# Designing a minibinder for a RimJ/RimL acetyltransferase

The target is a protein N-acetyltransferase of the RimJ/RimL family from Mucilaginibacter, possibly a single domain of it. The site is a mostly helical surface that mixes nonpolar and charged side chains.

Target sequence: MLDPLYLETRQLRLNPIDAAELLRYRDLITEVFELFSDAETLHFIPEKKLNHLAEAEQWLKAAILSAHSGRNVIHLITDKSSGRLAGIVDIIPPAVAREHYRLGYYPFFIEFYLKAEYKGKTLMSKLLPKILQALEAQGIPKVAAVVNRRNYAASKLLAKCGFHYREPFDVLQDFYEFTQVA

Starting minibinder, 93 residues: MTVKEMVEKAKEALKIYVDAFTEYMEAVKKKGIKVDPGFLKRLNEGAKEFKKELEKLRKEIGELEIEEFDIAIEIDKDNNPSYSFTVKLKKKN

Predicted starting complex, target first:
């Protein structure tokens, strides 16, 4: 069972969708909608687009349900200076990955998305190593990510954080993997 | 922020949390899926965390008194979910 993560860098806070976050529910819905309706943010993930606030509300309900069902855990990235959503991190266990991918084995997967205004500022390169270390501390030393082959910024970030190319994932995407040495 | 706004935000937050549970149980019943025992434990732990967050808010603002707080979530022997949630907050005199 994955324990939700509570982590910080100087500029960012990472936490699950907990009671404190839900006390600002209406603001959170608006911020989720902004994240998943921005064309620059969605350039390599157009299928994530939300078309109106009602879809962001459903997204949030699904994220809550997923965590409580022992499935993937959505974490919010908050900009500590503004208190606003900067992005999300989704940590996907093998059983959930098996439902969505056809692979020879299923590690934990990580997906992350930042609002465009937070890209290019090395923020994820400081946060991602902390996430990997926290996962290893829970007995999860191997983590995978799937990246569009043309998304060079994401590939460079993963390489900087110790991921390595493993194999093609599909016609558009590559499979990257991080393994913590015991 | 007014006391009335604080109460409404707290009620909305609790409702959305409980609604996720209700939607899950409706899907379980429709598809005949057994409920994960860990799900109910996690939901009860979440309800306790809401109580704690409301107490923090009361202390920080000093304008609220928790008059009544109840959130109970159970599944009977026939896999029928039941829940109650009641949050009554009032402004101190």
């Amino acid at each position: 069972m994955l324990d939700p993560l509570y982590l910080e860098t100087r500029q960012l806070r990472l936490n699950p969708i907990d009671a404190a976050e839900l006390l600002r529910y209406r603001d959170l819905i608006t911020e989720v909608f902004e994240l998943f309706s921005d064309a620059e943010t969605l350039h390599f993930i157009p299928e994530k687009k939300l078309n109106h606030l009602a879809e962001a509300e459903q997204w949030l309900k699904a994220a809550i349900l997923s965590a409580h069902s022992g499935r993937n855990v959505i974490h919010l990235i908050t900009d500590k200076s503004s208190g606003r959503l900067a992005g999300i991190v989704d940590i996907i266990p093998p059983a959930v990955a098996r439902e969505h991918y056809r692979l020879g084995y299923y590690p934990f997967f990580i997906e992350f998305y930042l609002k465009a205004e937070y890209k290019g500022k090395t923020l994820m390169s400081k946060l991602l190593p902390k996430i990997l270390q926290a996962l290893e501390a829970q007995g999860i030393p191997k983590v995978a990510a799937v990246v569009n082959r043309r998304n060079y910024a994401a590939s460079k970030l993963l390489a900087k954080c110790g991921f390595h190319y493993r194999e093609p994932f599909d016609v558009l995407q590559d499979f990257y993997e991080f393994t913590q040495v015991a | 922020m007014t006391v009335k706004e604080m109460v409404e935000k707290a009620k909305e937050a609790l409702k959305i949390y409980v609604d996720a549970f209700t939607e899950y149980m409706e899907a379980v019943k429709k598809k005949g899926i057994k409920v994960d025992p860990g799900f109910l434990k996690r939901l009860n732990e979440g309800a306790k965390e809401f109580k704690k967050e409301l107490e923090k808010l009361r202390k920080e603002i000093g304008e609220l008194e928790i008059e009544e707080f109840d959130i109970a979530i159970e599944i009977d022997k026939d896999n029928n979910p039941s829940y109650s949630f009641t949050v009554k907050l009032k402004k101190k005199n």

All structures and outcomes here come from computation, with no affinity measured. The binder faces the site with helices 1 and 2. Each variant adds substitutions to the running best, initially the starting design, and is compared with it.

## I16L and Y17K

On binder helix 1, Ile16 touches target Leu22, Tyr25 and Lys61, while Tyr17 meets target Leu22 and Ile64 and hydrogen-bonds to His68. What happens with leucine and lysine in their places?

Prediction: The modelled interaction gets weaker, and no reliable pose emerges. Lysine may suit the tyrosine's largely nonpolar surroundings poorly, though either substitution could be responsible.

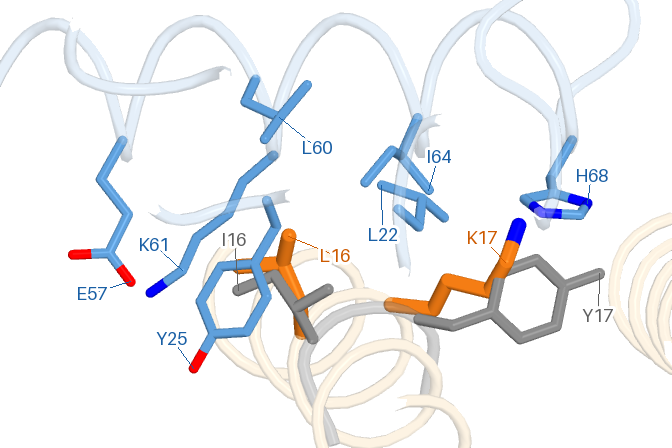
I16L and Y17K, with old side chains gray, new ones orange and target residues blue, including Leu22, Tyr25 and His68. Only one of the repeated predictions is pictured each time, with dashes for its possible hydrogen bonds; the text goes by what most predictions agree on, which may be fewer bonds.

## Y17V

Can valine alone replace binder Tyr17 against target Leu22, Ile64 and His68?

Prediction: Predicted affinity falls. The binder's placement is uncertain, but valine probably lacks the ring's reach, and its side chain cannot hydrogen-bond.

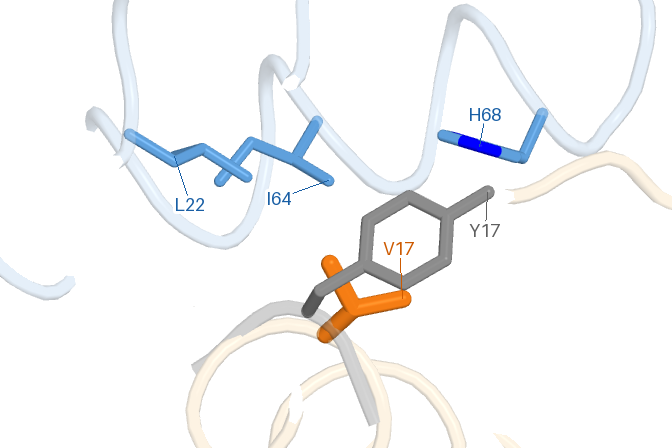
Y17V beside target Leu22, Ile64 and His68.

## I16D and L43F

Binder Ile16 rests on target Leu22, Tyr25 and Lys61, and Leu43 on binder helix 2 grazes target His68. How do aspartate and phenylalanine fare?

Prediction: The pair is predicted to destabilize the complex, with no dependable pose. Partly burying aspartate's charge could be costly, although the bulkier phenylalanine may also contribute.

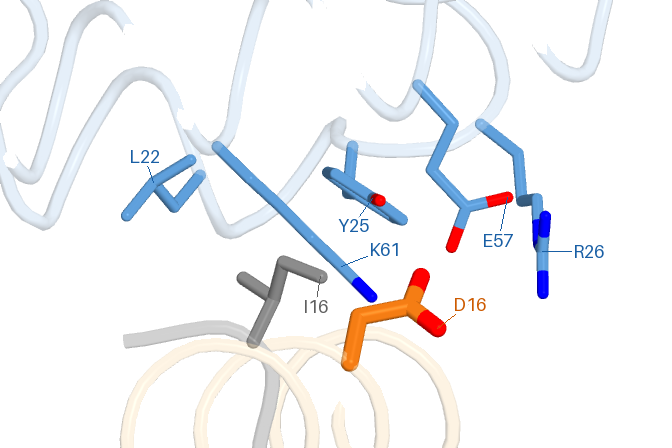
I16D laid onto the earlier design's pose, near target Leu22, Tyr25 and Lys61.

## E12D and R42A

Glu12 on binder helix 1 touches target Tyr25 and forms a salt bridge with Arg26. Arg42 on binder helix 2 lies against target His68 and hydrogen-bonds to its backbone. What does shortening both do?

Prediction: The predicted effect is negative, and the new contacts are unresolved. Aspartate may be too short for the salt bridge, and alanine cannot supply arginine's hydrogen bond.

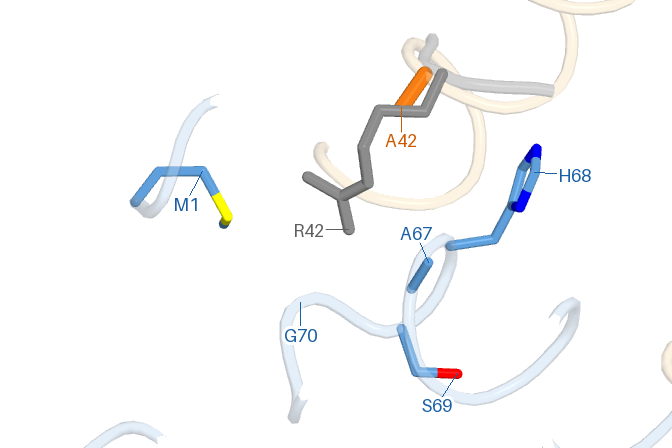
R42A superimposed on the earlier design's pose, with target Ala67, His68 and Ser69.

## Y17I

How does isoleucine serve where binder Tyr17 meets target Leu22, Ile64 and His68?

Prediction: This variant is inferior by the score and cannot be placed with confidence. Together with valine, it suggests that nonpolar character is insufficient here, and that tyrosine's ring, hydroxyl or both matter.

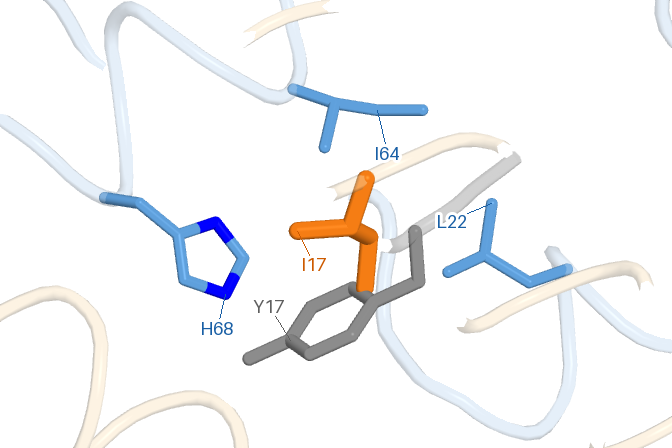
Y17I among target Leu22, Ile64 and His68.

## E12V and R42V

What if valines replace binder Glu12, which pairs with target Arg26, and binder Arg42, which bonds to the backbone of target His68?

Prediction: Computed affinity drops, and no convincing pose is found. As with the earlier pair, losing long polar side chains is a plausible cause, but neither position is tested alone.

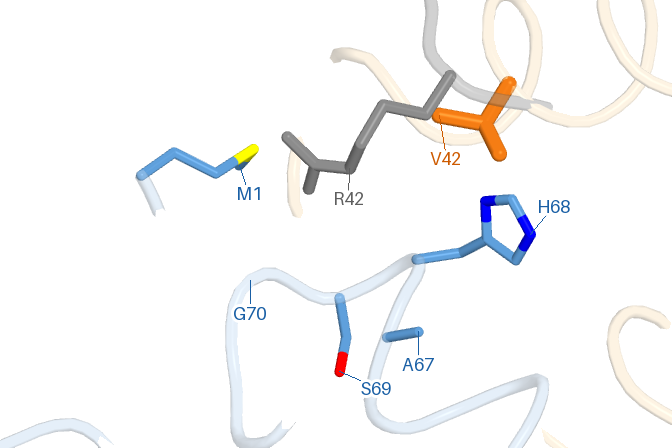
R42V near target Met1, Ala67 and His68.

## F21M

Phe21 on binder helix 1 has no consistent contact with the target. What does methionine do there?

Prediction: Predicted affinity rises sharply, and this variant becomes the running best. Binder Met21 settles against target His68. Binder Asp36 gains contact with target Ser69 and binder Glu53 with target Leu23, while binder Phe39 leaves target Leu65. A flexible chain may fit where the rigid ring cannot, letting the helices seat better.

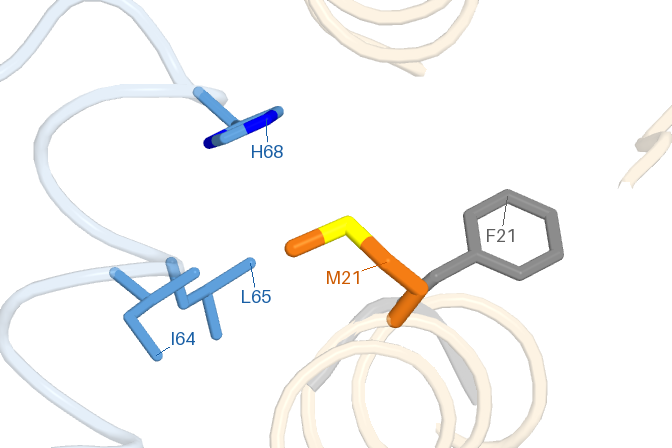
F21M with target Ile64, Leu65 and His68.

## L43T

Binder Leu43 only brushes target His68. Does a smaller, polar threonine make a difference?

Prediction: The modelled interaction is essentially unchanged, so leucine stays. Threonine also just grazes target His68, which suggests a peripheral position. Binder Phe39 regains target Leu65 and binder Glu49 reaches target Ala19, without evident benefit.

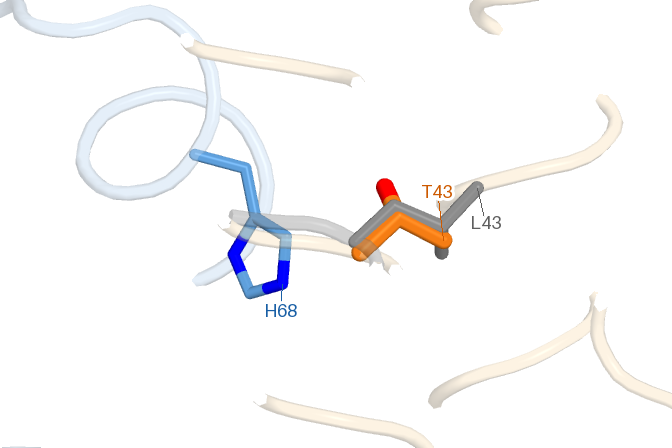
L43T next to target His68.

## A13L and E53Y

Ala13 on binder helix 1 nestles against target Leu22 and Leu23, and Glu53 on binder helix 2 lies along target Ala19, Ala20 and Leu23. What follows from leucine and tyrosine?

Prediction: The predicted effect is strongly negative, with no trustworthy pose. Leucine may overfill the space that alanine occupies, though tyrosine could also be disruptive.

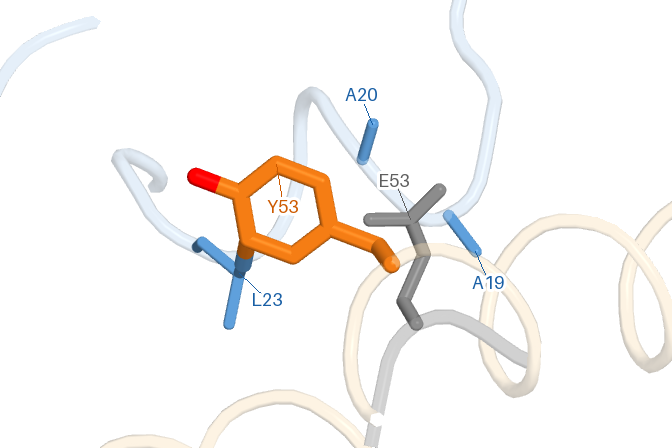
E53Y by target Ala19, Ala20 and Leu23.

## I16R and D36L

Binder Ile16 now contacts target Tyr25, Glu57 and Lys61, while Asp36, in a binder loop, touches target Ser69. How do arginine and leucine compare?

Prediction: The modelled interaction gets much weaker, and the pose is uncertain. Every variant that replaces Ile16 does worse, hinting that its shape matters, but each carries a second substitution.

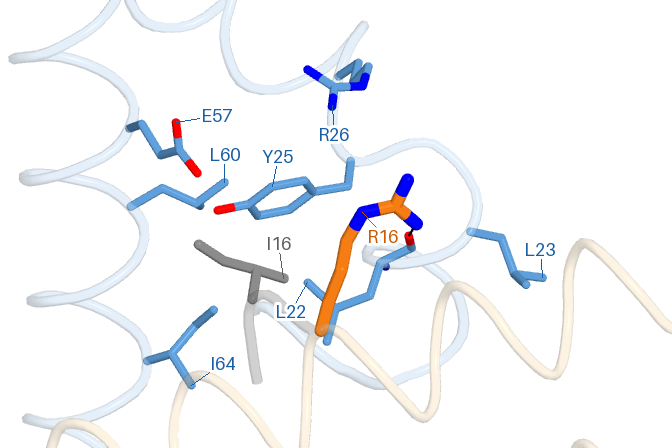
I16R amid target residues including Tyr25, Arg26 and Glu57.

## A27N and I66A

Neither Ala27 on binder helix 1 nor Ile66 in a binder loop steadily touches the target. What comes of asparagine and alanine?

Prediction: Together they are predicted to stabilize the complex, and both are carried forward. Neither makes a lasting contact, but binder Ala20 and Met21 gain target Ile64, and binder Glu23 gains target Leu65. The effect seems indirect, and the contacts do not reveal its cause.

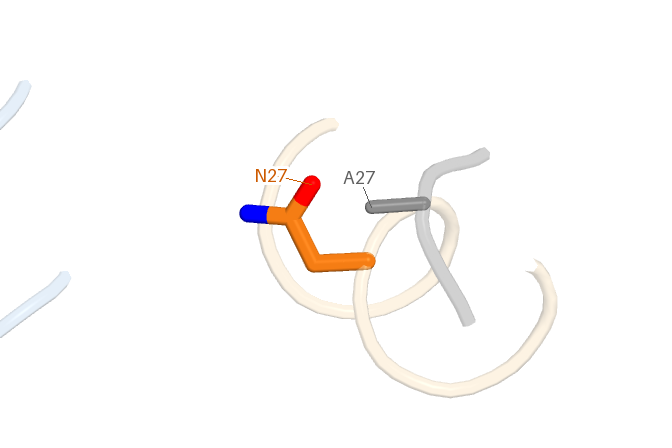
A27N, with no target residue close enough to draw.

## A20L and V35T

Ala20 on binder helix 1 touches target Lys61, Ile64 and Leu65, whereas Val35, in a binder loop, has no regular target partner. What is the effect of leucine and threonine?

Prediction: The modelled interaction gets stronger, and both join the running best. Leu20 keeps alanine's partners, while Thr35 makes no steady contact. Binder Lys9 gains a salt bridge to target Asp27, and binder Met21 trades target Ile64 for Leu65. Binder Ile16 and Tyr17 lose target Lys61 and Ile64, respectively. Leucine plausibly covers the nonpolar patch more fully, though its share cannot be separated from threonine's.

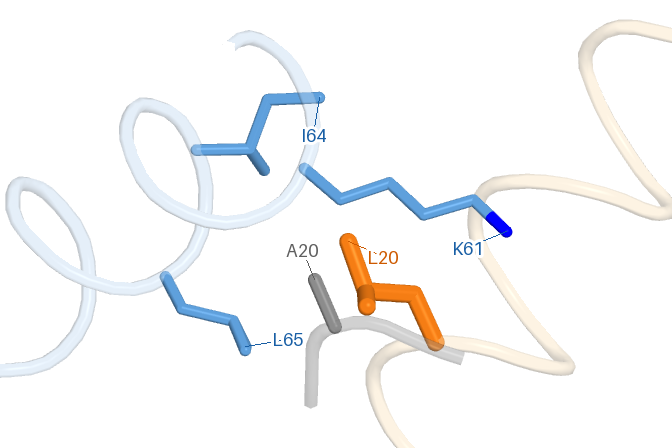
A20L against target Lys61, Ile64 and Leu65.

## V28R

Val28 on binder helix 1 makes no sustained target contact. What does a long, charged arginine bring?

Prediction: Predicted affinity holds about level, and valine is kept. Arginine finds no stable target partner either, which probably explains the result.

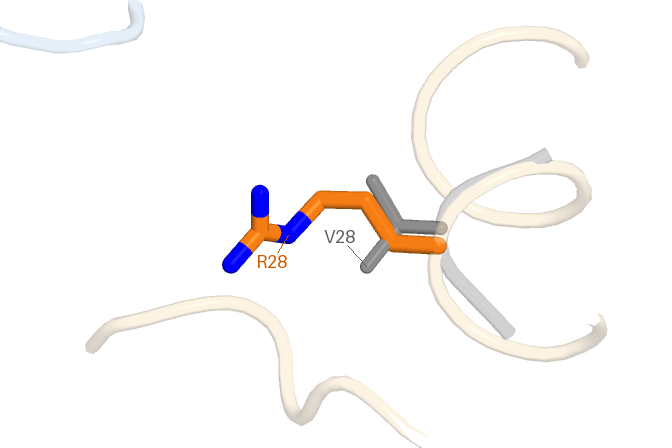
V28R, with no target residue in drawing range.

## R42Y and F50W

Binder Arg42 now touches target Met1 and His68 and hydrogen-bonds to the Ala67 backbone. Phe50, also on binder helix 2, covers target Ala19 and Leu22. How do tyrosine and tryptophan perform?

Prediction: By the score, the variant is inferior and is set aside. Tyr42 keeps only target His68, while Trp50 adds target Leu23. Binder Met21 loses target Leu65, and binder Glu53 loses target Leu23. The missing hydrogen bond could explain this and the other Arg42 variants, though none isolates it.

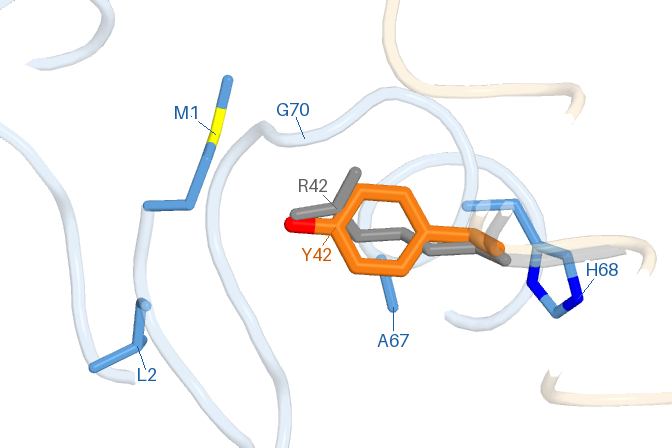
R42Y alongside target Met1, Ala67 and His68.

## E63D

Glu63, in a binder loop, has no persistent target contact. What happens when it is shortened to aspartate?

Prediction: The predicted effect is roughly neutral, and the running best stands. Aspartate retains the charge and likewise lacks a steady contact, so presumably little changes.

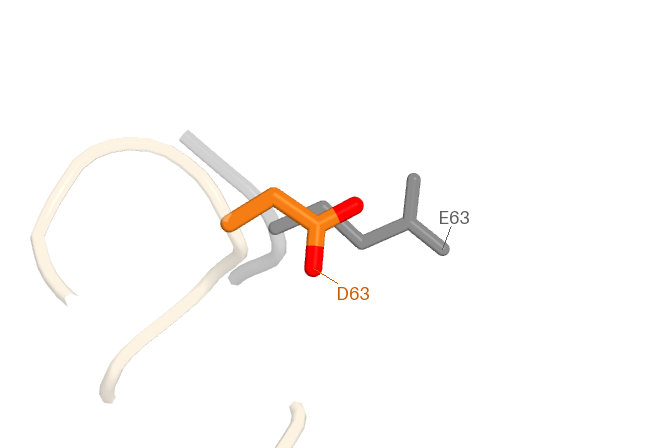
E63D, with no target residue near enough to show.

## The resulting design

The overall best carries A20L, F21M, A27N, V35T and I66A. It is far superior to the start by the score, and its interface is predicted with confidence.

Final sequence: MTVKEMVEKAKEALKIYVDLMTEYMENVKKKGIKTDPGFLKRLNEGAKEFKKELEKLRKEIGELEAEEFDIAIEIDKDNNPSYSFTVKLKKKN

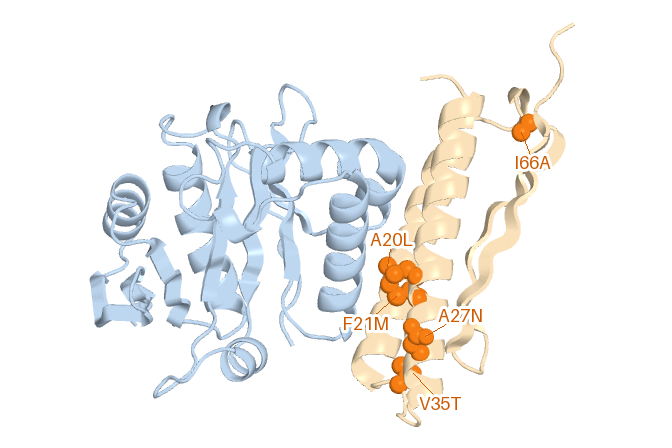
The whole final complex, with the target pale blue, the binder pale orange and side chains that differ from the start as orange spheres.

## What does this target want from a binder?

The predictions favor a largely nonpolar face on binder helix 1. Small Ala13 sits against target Leu22 and Leu23, branched Ile16 against target Tyr25, and Leu20 and Tyr24 around target Leu65. Single substitutions give the clearest support to flexible Met21 and to aromatic, hydrogen-bonding Tyr17, both of which meet target His68. From binder helix 2, Phe39 adds a ring at target His68, and Phe50 another at target Ala19 and Leu22.

Around this face, the favored design has long polar side chains. Binder Lys9 and Glu12 pair with target Asp27 and Arg26, binder Arg42 and Glu49 bond to the target backbone at Ala67 and Ala19, and binder Glu53 lies along target Ala19, Ala20 and Leu23.

The predictions disfavor smaller aliphatic residues at binder position 17. Less certainly, because the substitutions come in pairs, they disfavor charge at 16, added bulk at 13 and 53, and giving up Glu12 or Arg42.